# Designing a nanobody against a DUF2441 domain-containing protein

The starting design is a 113-residue nanobody (VHH) directed at a DUF2441 domain-containing protein from Paenibacillus lutimineralis. All structures and binding effects described here are computed, and none has been measured.

Target sequence, possibly a single domain: MNSTLNHYLITLREVVFEEVRAEMFPDYPSRQRGLWVMPMDSKPFIYWWGNLGREGKLFSVKLTGKLHRANQDFLILNTRPLNVLRENAIKYWSGDGAQNSYQAEILFEGDVEVLEEINYTVDEKL

Starting nanobody: DVQLQASGGGSVQAGGSLRLSCVASQNISPNHPMGWYRQVPGSQRERVALIFKDETYYAGSVEGRFTISRDNAKNSIYLQMNNLKPEDSAVYYCRAHVPGGYWGQGTQVTVSS

Modelled complex:
């Protein structure tokens, strides 16, 4: 699938997902305004940090706001009819299938307070 | 904040039926989704069914067997569970998707083979 088609499919997905959120789940964080967060001692965090090459600085934070745990598999790009995309949005926002920590993402919207810098060393084998 | 009370759980043999009820402490507009969720120990809660206005949505594992309904005059939703399987055993919770409206106390459903 070429990059132009992917761009339009992503844009369409995000429009439909925001429309469903605004209509049905207005107290949930918006994907257009939110951040993705991880619990500090979770296994997805370890994989995520490793995938970034462990570059930059790592901080623990206090979050005050809206959180939503959702299954990211419902974000799959395809060219199926819009009613299928709407059904996936409802599944995403209602938390269907979010039990698996490696398939789940946590979306946050609100205030972030940085608490302290976290030092991860090579000797911390995880 | 909205209080939710779920009831109607119990023990049944596989193939049996149960009807769950959930009453809210305040009127909840049909423009706010309400739903049934279930949880087995050690897992996150799983959406079972959702109702929004006249629209209903089901997890694939229960579609065709479970029916959600809403009675706005009684501030209640219901879950008719037919052809129950041991895999349906869980604590069932109701939820209203409104500000300040969260989880009801759960009701245990146990399906024996």
């Amino acid at each position: 699938m070429n990059s132009t088609l992917n761009h339009y499919l992503i844009t369409l997905r995000e429009v439909v997902f925001e429309e469903v959120r605004a209509e049905m789940f207005p107290d949930y964080p918006s994907r257009q305004r939110g951040l993705w967060v991880m619990p500090m001692d979770s296994k997805p965090f370890i994989y995520w940090w490793g995938n970034l090459g462990r570059e930059g600085k790592l901080f623990s934070v206090k979050l005050t706001g809206k959180l939503h745990r959702a299954n990211q598999d419902f974000l799959i790009l395809n060219t199926r009819p819009l009613n299928v995309l709407r059904e996936n949005a409802i599944k995403y926002w209602s938390g269907d299938g979010a039990q698996n920590s490696y398939q789940a993402e946590i979306l946050f919207e609100g205030d972030v307070e940085v608490l302290e810098e976290i030092n991860y060393t090579v000797d911390e084998k995880l | 904040d909205v209080q939710l009370q779920a009831s109607g759980g119990g023990s049944v043999q596989a193939g049996g039926s149960l009807r769950l009820s959930c009453v809210a402490s305040q009127n909840i507009s049909p423009n706010h989704p309400m739903g049934w969720y279930r949880q087995v120990p050690g897992s996150q809660r799983e959406r079972v069914a959702l109702i929004f206005k006249d629209e209903t949505y089901y997890a694939g594992s229960v579609e065709g067997r479970f029916t959600i309904s809403r009675d706005n005059a009684k501030n209640s939703i219901y879950l008719q569970m037919n052809n129950l399987k041991p895999e349906d055993s869980a604590v069932y919770y109701c939820r209203a998707h409104v500000p300040g409206g969260y989880w009801g106390q759960g009701t245990q459903v146990t399906v024996s083979s």

Residues are numbered sequentially along each chain, not by an antibody scheme. The binder's CDR1 residue P33 rests on target M24. In CDR2, F52 lies against target E23 and M24, E55 forms a salt bridge with target R86, and Y57 hydrogen-bonds to that arginine while covering target I90. In CDR3, H97 meets target F25 and hydrogen-bonds to target Y28. From the framework, Y37 and R47 hydrogen-bond to target S94, and R47 also pairs with target D96.

Each variant is made from the running best and compared with it. All replacements are in the binder.

## 1. L50V+F52L+E55S+R95Y

The L50V+F52L+E55S+R95Y combination compromises predicted affinity for the target. It shortens L50, which sits loosely among target M24, F25, I90 and S94, removes the ring lying on target E23 and M24, and gives up the charge paired with target R86. It also swaps a CDR3 arginine near target Y28 for tyrosine. No reliable bound arrangement emerges, and no single replacement can be blamed. The starting design stays.

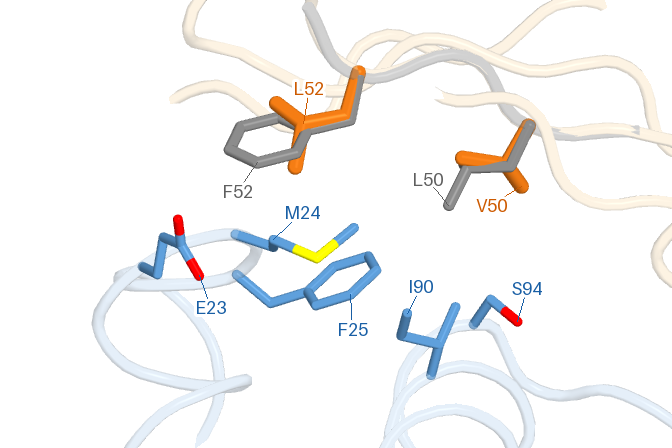
F52L and L50V are overlaid on the earlier pose near target E23, M24, F25, I90 and S94, with old side chains gray, new ones orange and target residues blue. Throughout, dashed lines are the polar contacts of just the one model drawn; only those that persist from model to model count as bonds in the text.

## 2. R95H

The predicted binding call for R95H is a large gain. Both side chains only graze target Y28, but binder L50 now settles against target S94. The compact, mostly neutral histidine may let the neighboring surfaces fit more closely than a long, charged arginine does. R95H is carried forward.

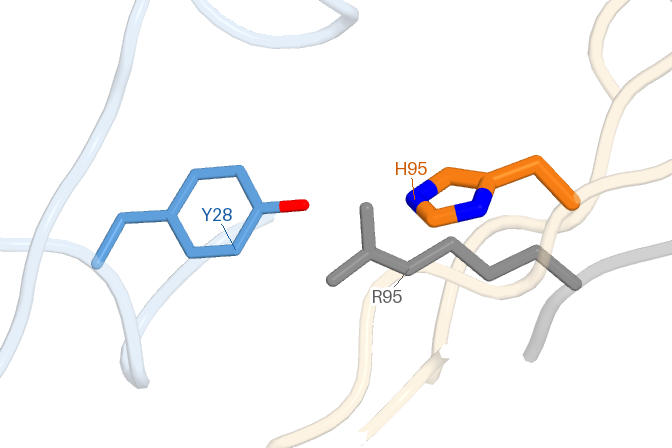
R95H is shown with target Y28.

## 3. N31H+L50T+F52M+Y57H

What is modeled here is N31H+L50T+F52M+Y57H, and it appears to impair binding severely. N31 in CDR1 only brushes target M24, but the three CDR2 residues pack against target S94, E23, M24 and I90. Making them smaller, more polar or more flexible plausibly weakens this patch. The variant has no dependable pose and is dropped.

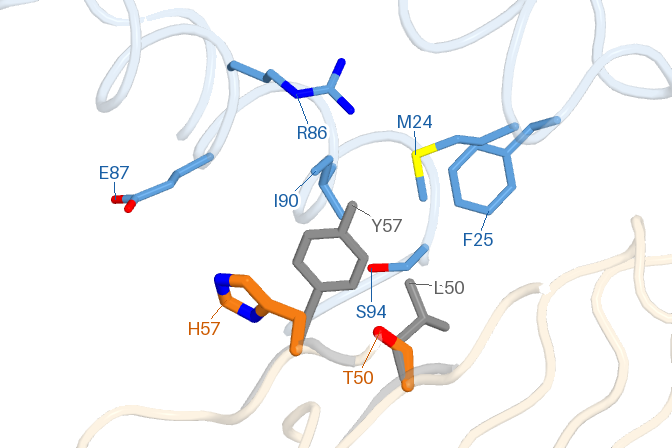
L50T and Y57H are overlaid on the earlier pose near target M24, F25, R86, I90 and S94.

## 4. H97L

The computed effect of H97L on binding, judged against the running best, is a large reduction. H97 lies against target F25, Y28 and S94 and hydrogen-bonds to Y28. Leucine offers neither a flat ring nor a polar atom for that bond, which probably explains why its placement becomes uncertain. H97 stays.

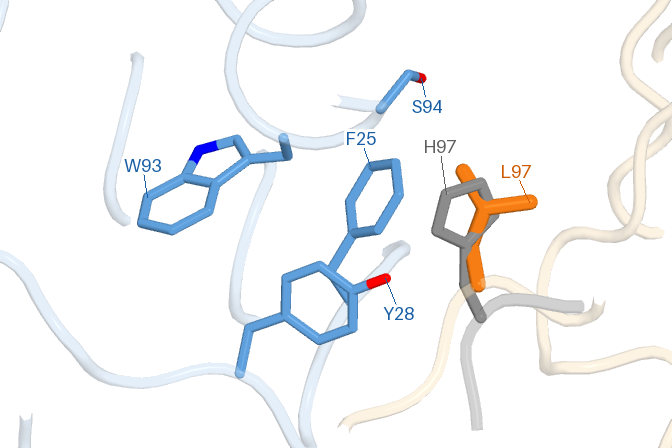
H97L is shown with target F25, Y28, W93 and S94.

## 5. P33F

The predicted verdict for P33F is much worsened binding. Proline fits against target M24 and F25 while restraining the CDR1 backbone. Phenylalanine is also nonpolar, but its bulk may not fit, and the model finds no convincing pose. P33 stays.

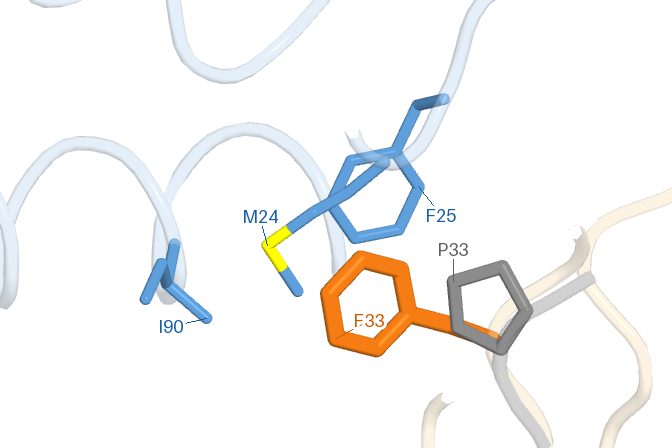
P33F is overlaid on the earlier pose near target M24, F25 and I90.

## 6. Y57L

The Y57L replacement sharply compromises predicted affinity. Y57 presents a broad ring to I90 on a target helix. With leucine the complex is no longer modeled reliably, suggesting that hydrophobicity alone is insufficient here. Y57 stays.

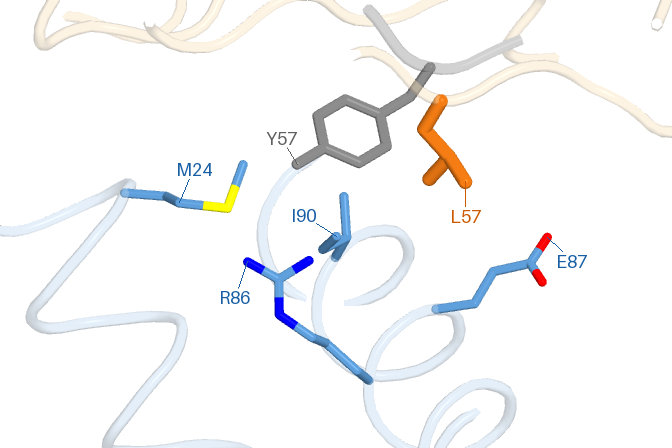
Y57L is shown with target M24, R86, E87 and I90.

## 7. L50V

The predicted binding call for L50V is a large loss. L50 reaches target S94, whereas valine is shorter and branches next to the backbone. It may leave a gap, and no trustworthy pose results. L50 stays.

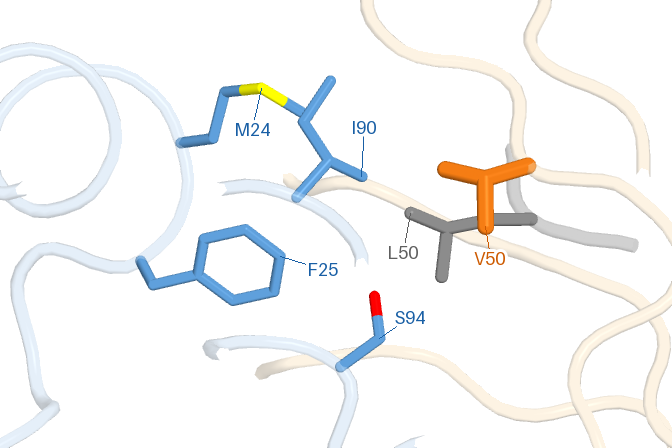
L50V is shown with target M24, F25, I90 and S94.

## 8. Y57F

When Y57F is modeled, it appears to impair binding. The ring still covers target I90, and binder K53 gains a salt bridge with target E23. The missing hydroxyl, which bonds to target R86 in the starting design, may account for the loss. The milder penalty than with leucine suggests that the ring also contributes. Tyrosine is retained.

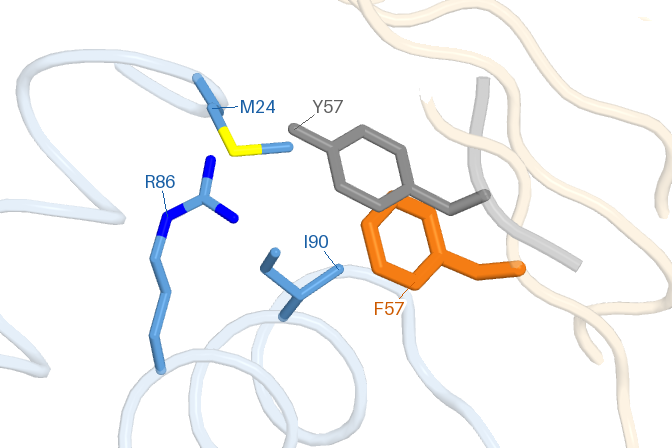
Y57F is shown with target M24, R86 and I90.

## 9. N31I+P33Y+H97F+P99K

The computed effect of N31I+P33Y+H97F+P99K is a large reduction in binding. Near target M24 and F25, CDR1 becomes bulkier. CDR3 loses the histidine that bonds to target Y28 and the proline resting on target D27. Lysine could in principle pair with D27, but no credible pose forms. Positions 33 and 97 have each proved sensitive alone, though their shares here are unknown. The variant is set aside.

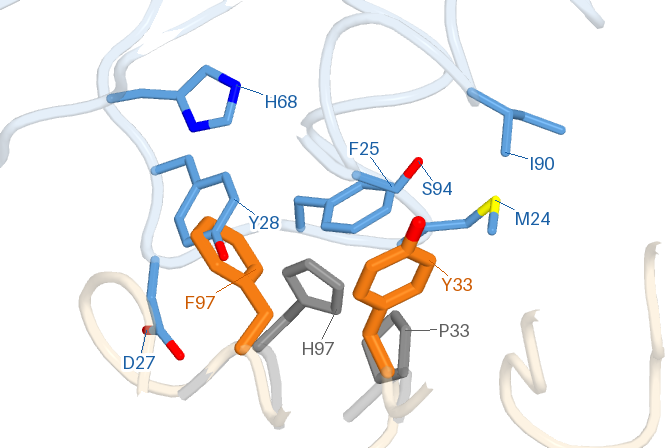
H97F and P33Y are overlaid on the earlier pose near target M24, F25, D27 and Y28.

## 10. P33M

The predicted verdict for P33M is worsened binding. Methionine still contacts target M24 and F25, but the nanobody shifts. Binder L50 gains contact with target F25, and binder H95 and H97 hydrogen-bond to target D27. In exchange, Y37 loses its bond to the target S94 backbone, H97 its bond to target Y28, and P99 its contact with target D27. A flexible chain seems easier to accommodate than an aromatic ring, yet still too large. Proline is retained.

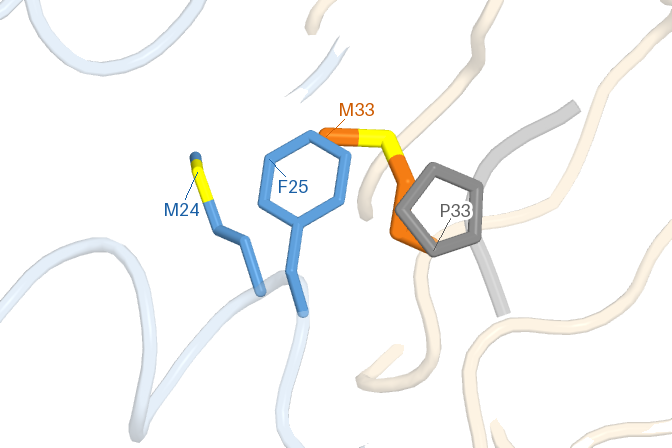
P33M is shown with target M24 and F25.

## 11. N31S

The N31S replacement boosts predicted affinity. Serine, like asparagine, makes only glancing contact with target M24, so the contacts do not explain the gain. N31S joins R95H in the running best.

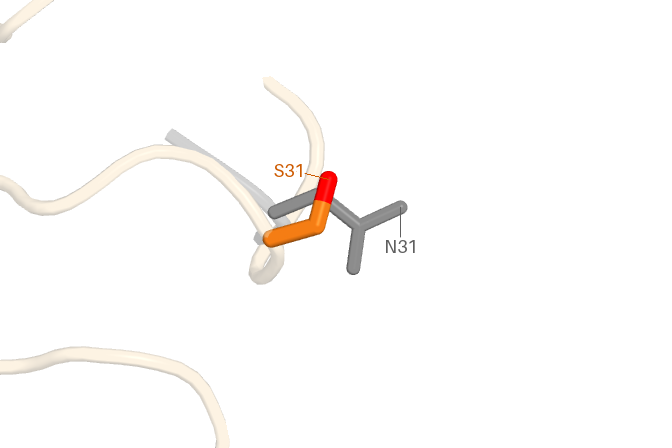
N31S is shown with no target residue close enough to draw.

## 12. H32R+E55R+P99G+G100P

The predicted binding call for H32R+E55R+P99G+G100P is a gain. In CDR1, H32 merely skims target D27, whereas R32 forms a salt bridge with it and rests on target P26. In CDR2, E55 by this stage lies near the like-charged target E23, and R55 turns that pairing into a salt bridge. In CDR3, G99 trades proline's packing on target D27 for a backbone hydrogen bond, using an amide hydrogen that proline lacks. P100 lightly touches target Y28, where glycine had no steady contact.

Elsewhere, binder R47 gains a hydrogen bond to target S94, while binder Y57 gains contact with target M24 and loses its bond to target R86. Better charge matching is a plausible explanation, although no replacement is isolated. All four are carried forward.

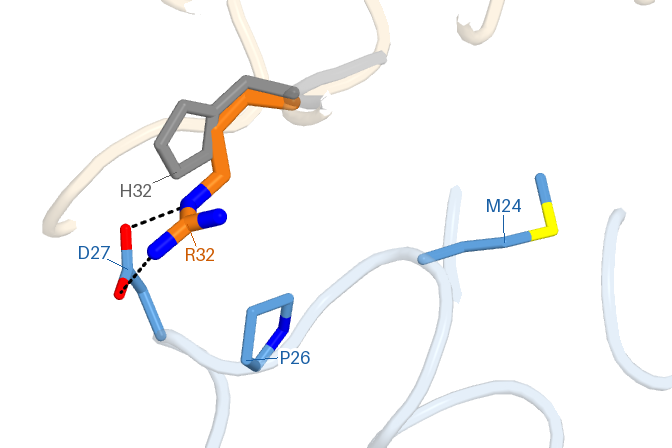
H32R is shown with target M24, P26 and D27.

## 13. T56L

Modeling T56L appears to leave binding essentially unaffected. Neither side chain at this CDR2 position makes lasting contact with the target, so the added hydrophobic surface has no evident partner. T56 stays.

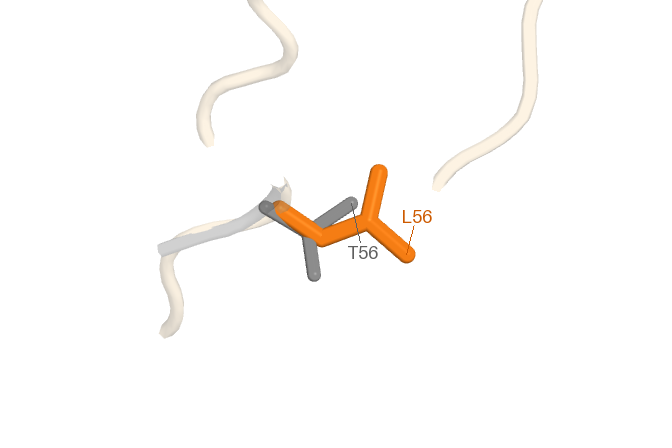
T56L is shown with no target residue close enough to draw.

## 14. P30S

The computed effect of P30S on binding is about neutral. Neither residue engages the target steadily, and this CDR1 proline seems more dispensable than P33. The running best is unchanged.

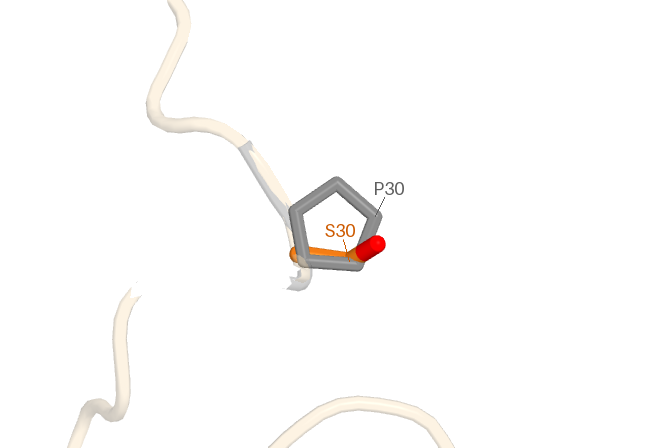
P30S is shown with no target residue close enough to draw.

## 15. F52R

The predicted verdict for F52R is much worsened binding. F52 lies across target E23 and M24. Arginine might complement the glutamate, but it removes the ring from the methionine and adds a charge near binder R55. No well-defined pose results, suggesting that this position needs packing more than charge. F52 stays.

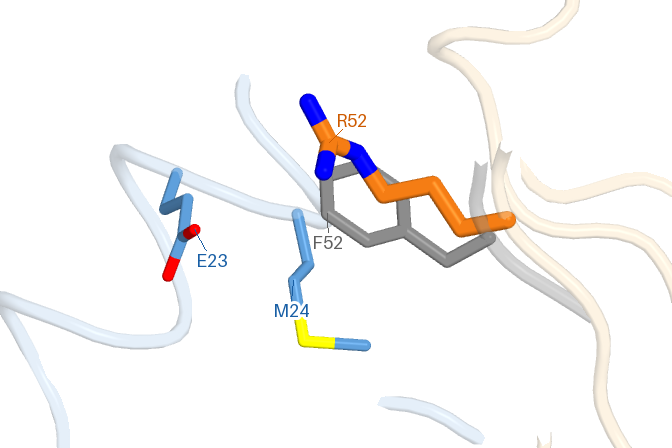
F52R is overlaid on the earlier pose near target E23 and M24.

## 16. G101L

The G101L replacement compromises predicted affinity. Leucine, like glycine, only grazes target Y28, while framework Q44 of the binder loses its packing against target S101. CDR3 may need glycine's backbone freedom here. G101 stays.

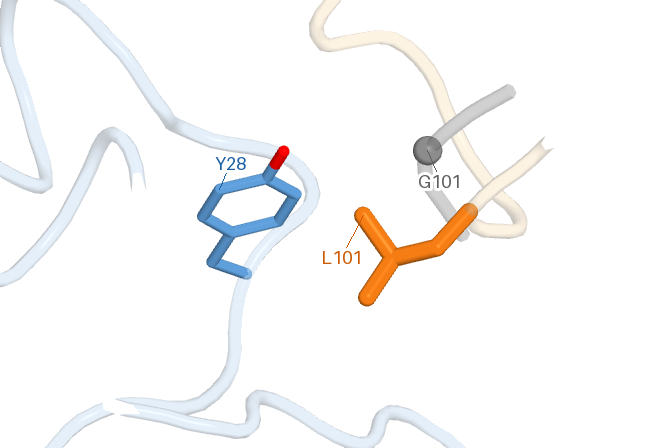
G101L is shown with target Y28.

## The final design

The overall best is variant 12, carrying N31S+H32R+E55R+R95H+P99G+G100P. Its interface is modeled with confidence, and its predicted binding is far better than that of the starting design.

Final nanobody: DVQLQASGGGSVQAGGSLRLSCVASQNISPSRPMGWYRQVPGSQRERVALIFKDRTYYAGSVEGRFTISRDNAKNSIYLQMNNLKPEDSAVYYCHAHVGPGYWGQGTQVTVSS

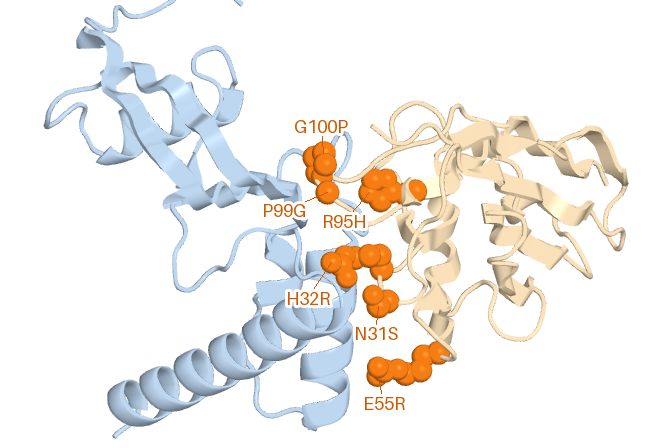
The final complex shows the target in pale blue and the binder in pale orange, with side chains that differ from the start as orange spheres.

## What this target wants from a binder

The predictions favor closely fitted side chains over target M24, F25, Y28, I90 and S94. The binder supplies a compact proline at 33, leucine at 50, phenylalanine at 52, tyrosine at 57 and a hydrogen-bonding histidine at 97. Beside this core, histidine is preferred to arginine at 95, and serine to asparagine at 31.

The acidic target residues D27 and E23 appear to suit arginines at binder positions 32 and 55, although these are supported only together with G99 and P100. The framework also carries part of the modeled interface: binder Y37 and R47 hold target S94, while binder Q44, R45, R47 and W103 meet the target loop from D96 to S101.

The predictions argue against enlarging binder positions 33 or 101, shortening 50, putting arginine at 52, or removing the rings or polar groups at 57 and 97. Positions 30 and 56 tolerate the replacements tried but gain nothing from them.